Substitutions in a minibinder against a firefly decarboxylase

The target was 2-oxo-4-hydroxy-4-carboxy-5-ureidoimidazoline decarboxylase from Lampyridae.

Target sequence: MDPVFMNIDEVNRLPSEQFIKIFGNIVEHYPAAAIGILKNRPFRDVGSISHAANNYLDSLNENEVIRILQQHPDLAGKLADLEKMSPESTYEQTSAGLLAITSDTKQKLSCMNEQYSVKFGFPYIICVREKNSPGEILDDIESRLKNGREDELSSALEEVKKICRLRILTLIKQ

Starting minibinder sequence: GPMIDYLEWRIAKLKKVIGGAQRAVDSYKAAGEPPEYVRLFEGYHEWLEEQLAKAQAHLARERQ

All structures and binding outcomes described here were computed, and none was measured.

Step 1. W47Q, in the binder's second helix, was predicted to weaken binding greatly relative to the starting sequence, which remained the working design. The tryptophan had rested against target K21, whereas the variant could not be placed on the target with confidence. An indole ring offers a broad face to the hydrocarbon stem of a lysine, and the smaller, polar glutamine probably could not replace it.

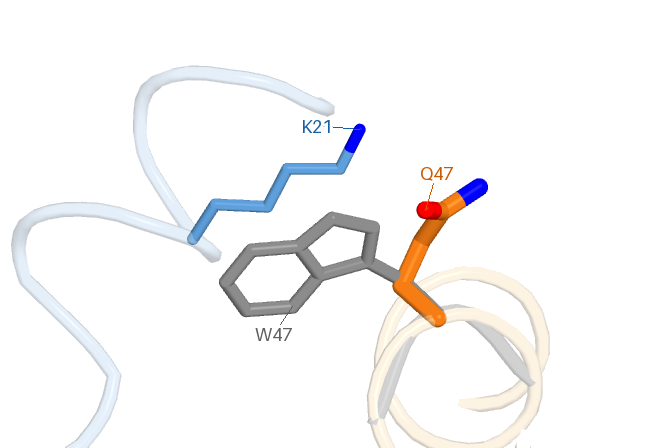
W47Q laid onto the earlier pose, with the old side chain in gray, the new one in orange and target K21 in blue. In every panel, a dashed line is a polar contact in that particular model; a bond that most other predictions lack is treated as absent in the text.

Step 2. With Y37F, also in helix 2, the modelled interaction got much weaker. The tyrosine had lain against target I35 and K39, and no reliable pose emerged for the variant. Phenylalanine lacks only the hydroxyl, which suggests that this group mattered, although the contacts showed no hydrogen bond to explain why.

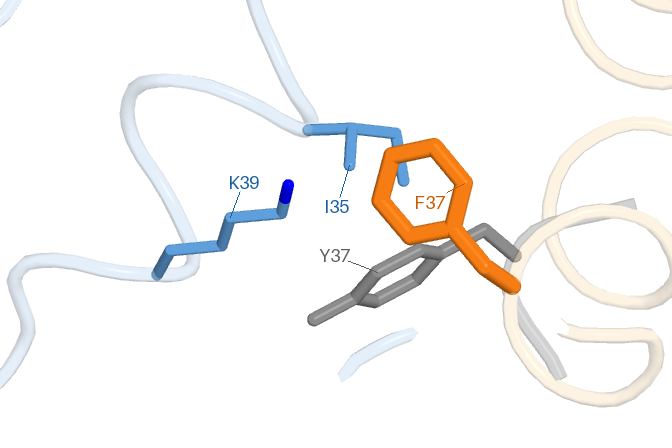
Y37F overlaid on the earlier pose, beside target I35 and K39.

Step 3. Y37W put a larger ring at the same position and was far inferior by the score. The packing against target I35 and K39 gave way to an uncertain placement of the binder. The indole may have been the wrong shape, and like phenylalanine it lacked the hydroxyl, so aromatic character alone seemed insufficient.

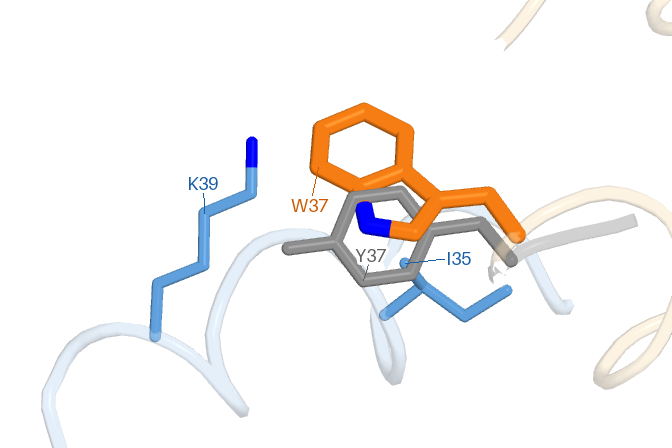
Y37W with target I35 and K39.

Step 4. K13H, in helix 1, was predicted to impair binding severely. The lysine had formed salt bridges with target E28 and D81, and the histidine variant had no dependable pose. Histidine is shorter and mostly uncharged at neutral pH, so it was plausibly a poor partner for these acidic residues.

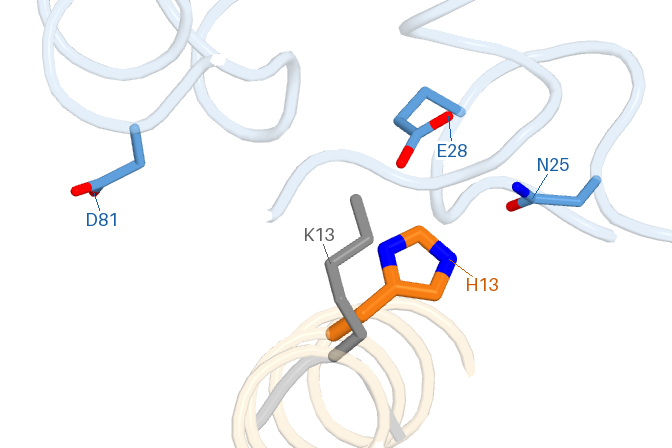
K13H with target N25, E28 and D81.

Step 5. W9E+L40S+F41V made the modelled interaction far weaker and left the binder's position unresolved. On helix 1, W9 had hydrogen-bonded to target D81 and leaned on target K84. On helix 2, L40 had covered target S16, E17 and I35, while F41 had met target P31, A32 and I35. All three replacements removed nonpolar surface, and glutamate may also have repelled target D81, but their effects could not be separated.

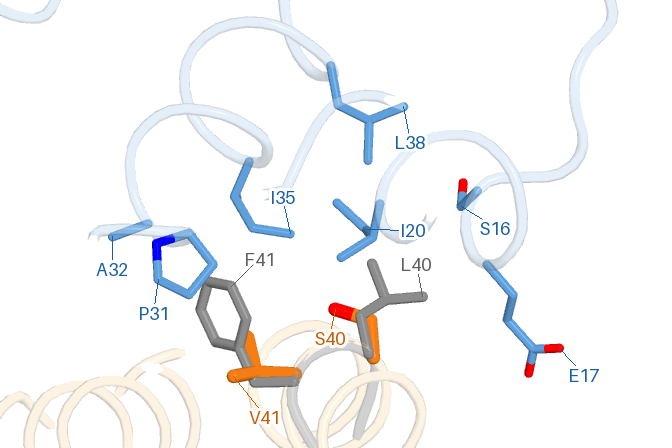
L40S+F41V laid onto the earlier pose, among target S16, E17, I20, P31, A32, I35 and L38.

Step 6. Y37V was predicted to weaken binding sharply. No trustworthy pose remained to show whether valine could reach target I35 and K39 as tyrosine had. Valine is short and branches close to the backbone, which suits a helix poorly. Together with steps 2 and 3, this suggested a need for tyrosine's particular combination of ring and polar tip.

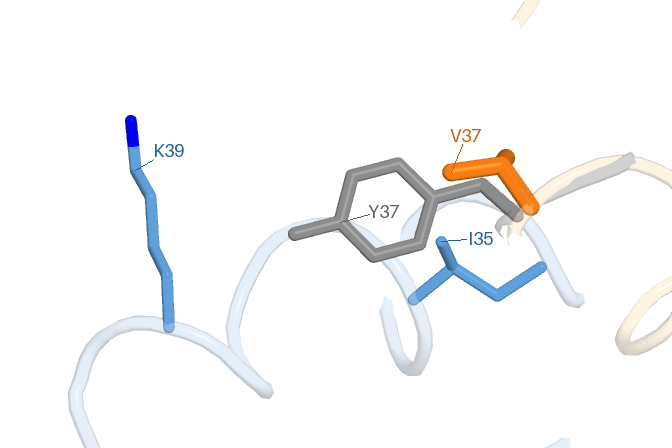
Y37V with target I35 and K39.

Step 7. Y6D+K16Q+A24T, all in helix 1, was much inferior to the working design by the score. Binder Y6 had made no consistent contact, K16 had lain along target H29, and A24 had grazed target P31 and A32. The variant's placement was uncertain. Threonine may have crowded a close approach, or glutamine may have packed less well than lysine, but no single cause was isolated.

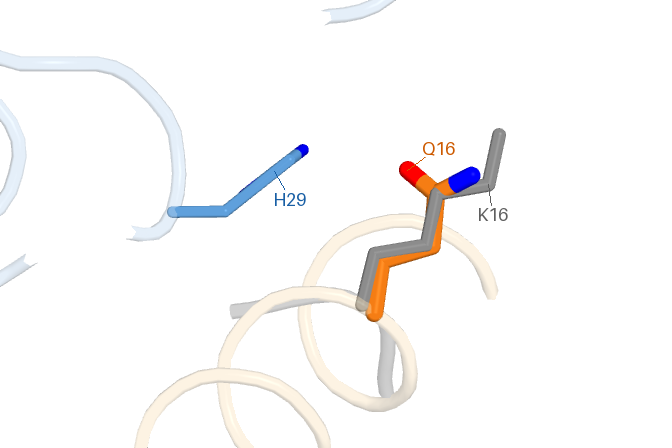
K16Q overlaid on the earlier pose, next to target H29.

Step 8. W9N was predicted to impair binding heavily. The tryptophan had combined a hydrogen bond to target D81 with packing against target K84, and without it no convincing complex was modelled. Asparagine can also donate a hydrogen bond, so the loss suggested that the reach and flat surface of the indole mattered.

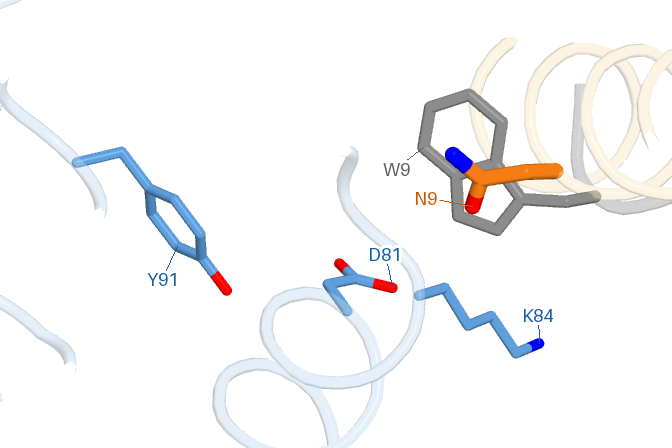
W9N with target D81, K84 and Y91.

Step 9. Under W9Q+K16L+L40K, the modelled interaction became much weaker. The original residues had engaged target D81 and K84, target H29, and target S16, E17 and I35, respectively, and the variant found no clear pose. Lysine at binder position 40 could in principle pair with target E17, but would also bring charge near the nonpolar target I35. Given step 8, losing W9 might have been enough by itself.

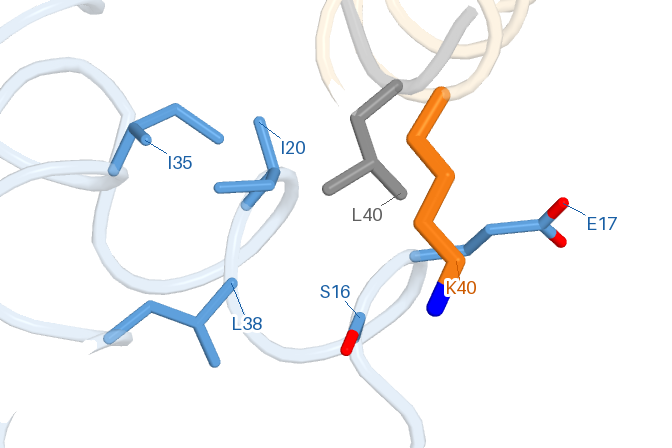
L40K laid onto the earlier pose, with target S16, E17, I20, I35 and L38.

Step 10. Y6W+K13R+W47Y was predicted to weaken binding by a wide margin. Binder Y6 had had no regular partner, K13 had paired with target E28 and D81, and W47 had covered target K21. Although each substitution kept its chemical class, the variant could not be positioned reliably. Side-chain shape probably mattered at one or more of these sites.

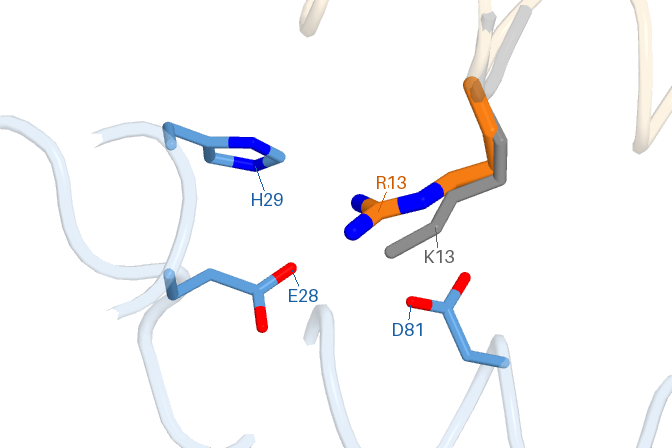
K13R overlaid on the earlier pose, with target E28, H29 and D81.

Step 11. M3Y+K16Q+G20Y, in helix 1, was inferior by the score, and the binder adopted a different pose. Binder M3 had lacked a stable contact, whereas Y3 lay against target Q18, K21 and I22. Position 16 left target H29 and only brushed target M1 and Y91. G20 had skimmed target H29 and P31, but Y20 met target T94. A large ring may not have fitted where glycine had been, though the shift could not be assigned to one substitution.

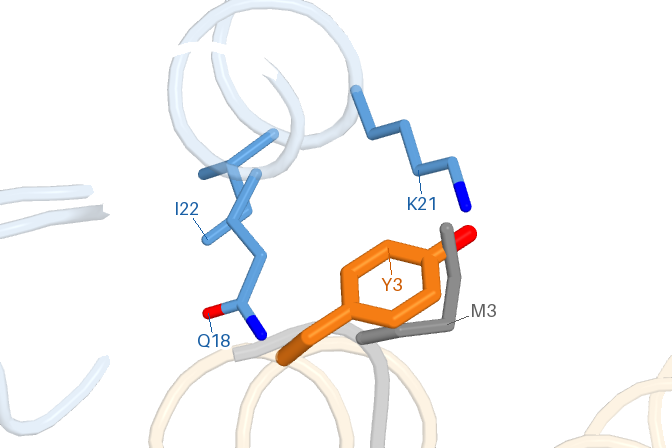
M3Y with the old binder laid onto the new pose, beside target Q18, K21 and I22.

Step 12. A24K, in helix 1, was predicted to impair binding greatly, so the working design was still the starting sequence. Alanine had lightly touched target P31 and A32, and the lysine variant had no well-defined pose. A faint contact need not mean spare room: a long, charged side chain probably fitted badly against this nonpolar patch.

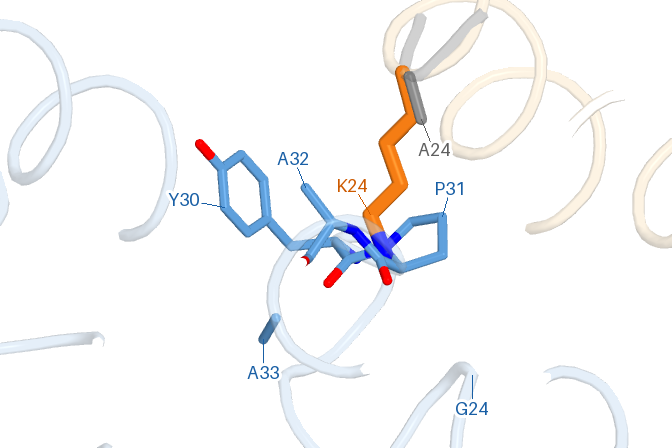
A24K laid onto the earlier pose, with target G24, Y30, P31, A32 and A33.

Step 13. S27D, in helix 1, was predicted to improve binding and entered the working design. Serine had made no lasting contact, while aspartate formed a salt bridge with target R67. The gain likely came from giving that arginine a partner of opposite charge at a position with no existing contact to lose.

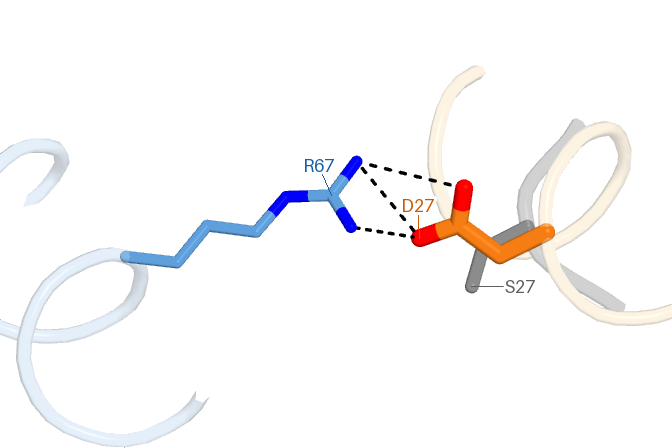
S27D with target R67.

Step 14. V17Q, in helix 1, made the modelled interaction stronger and was carried forward with S27D. Both valine and glutamine sat against target N25. New packing appeared elsewhere, between binder R23 and target R67, binder F41 and target I20, and binder W47 and target M1. Glutamine may have suited its polar neighbour and the helix better, letting the binder settle closer, although it showed no hydrogen bond to the target.

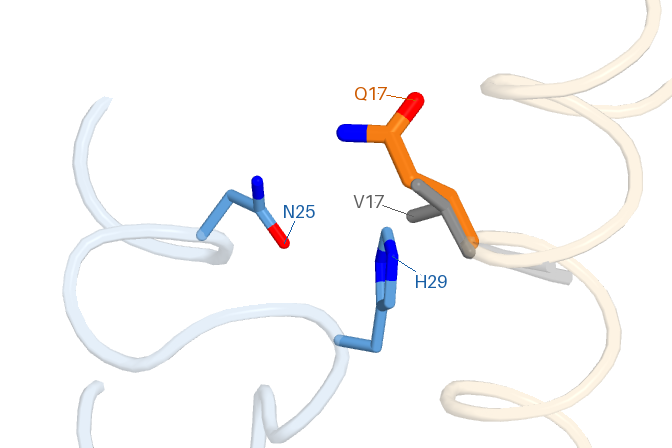
V17Q with target N25 and H29.

Step 15. Y6F left predicted binding about the same and was not kept. In the working design this helix 1 tyrosine just grazed target K84, and phenylalanine did likewise. The hydroxyl seemed dispensable at this peripheral site, in contrast to the same exchange at binder position 37.

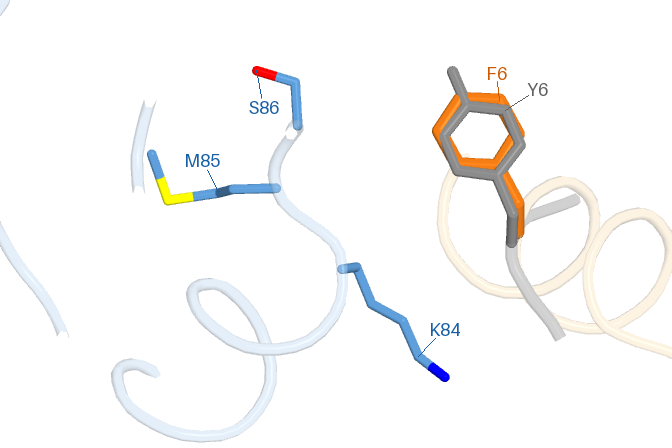
Y6F with target K84, M85 and S86.

Step 16. G19A, in helix 1, was roughly level by the score, and the working design kept its glycine. Neither residue had a persistent contact with the target. Alanine generally stabilizes a helix relative to glycine, but any such effect did not show in predicted binding.

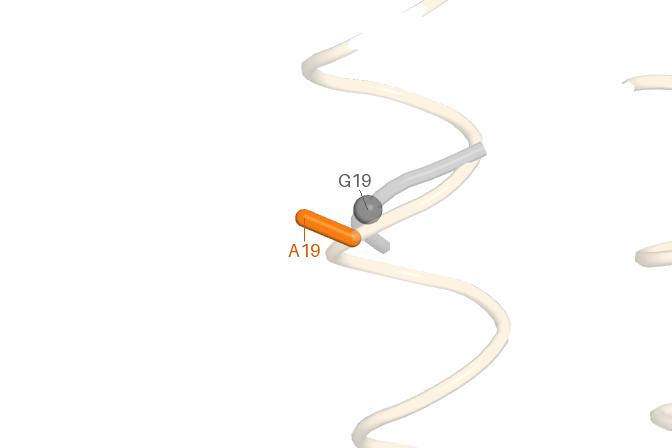
G19A, with no target residue near enough to be drawn.

Step 17. Y28F+F41L+H58Q was predicted to strengthen binding, and all three substitutions joined the working design. On helix 1, Y28 had by then only brushed target A32 and I35, whereas F28 packed against both. On helix 2, L41 kept phenylalanine's contacts with target P31 and I35 but gave up target I20 and A32. Position 58 had no steady partner before or after. Binder A24 also closed onto target P31, and binder W47 lost target M1. A less polar ring and a smaller neighbour may have fitted the nonpolar patch better together, but none of the three was tested alone.

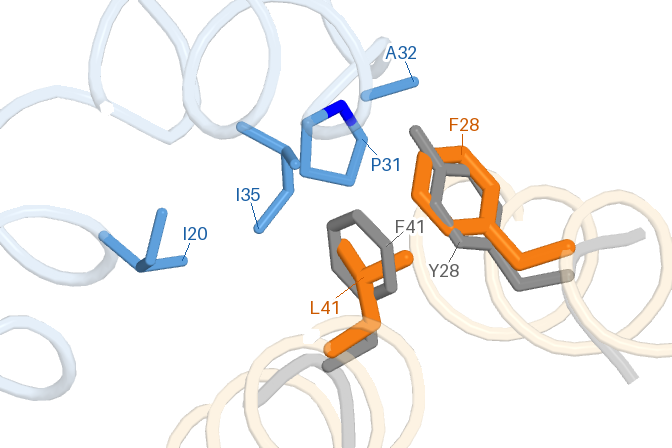
Y28F+F41L with target I20, P31, A32 and I35.

The best design overall carried V17Q+S27D+Y28F+F41L+H58Q. It was far superior to the starting sequence by the score, and its interface was predicted with confidence.

Final sequence: GPMIDYLEWRIAKLKKQIGGAQRAVDDFKAAGEPPEYVRLLEGYHEWLEEQLAKAQAQLARERQ

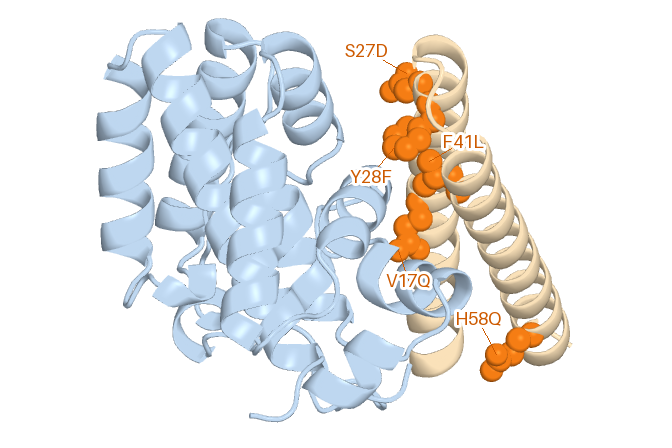
The whole final complex, with the target in pale blue, the binder in pale orange and the side chains that differ from the start as orange spheres.

For this target, the predictions favored nonpolar cover over target P31, A32 and I35, supplied by a small alanine at binder position 24, phenylalanine at 28 and leucines at 40 and 41. Aromatic binder residues extended that surface: Y37 on target I35 and K39, W47 on target K21, and Y44, which was never varied, on target I20, K21, G24 and P31.

Along helix 1, the predictions favored partners for the target's polar side chains. These were tryptophan at 9 for target D81 and K84, lysine at 16 for target H29, glutamine at 17 for target N25, and aspartate at 27 for target R67. Binder R23, also never varied, lay against target R67 and hydrogen-bonded to target Q71.

The single substitutions to avoid, by these predictions, were small polar residues in place of binder W9 or W47, phenylalanine, tryptophan or valine in place of Y37, lysine at 24 and histidine at 13, although the salt bridges of binder K13 were no longer among the final contacts. The favored designs kept those residues while adding a charge pair and adjusting the packing around them.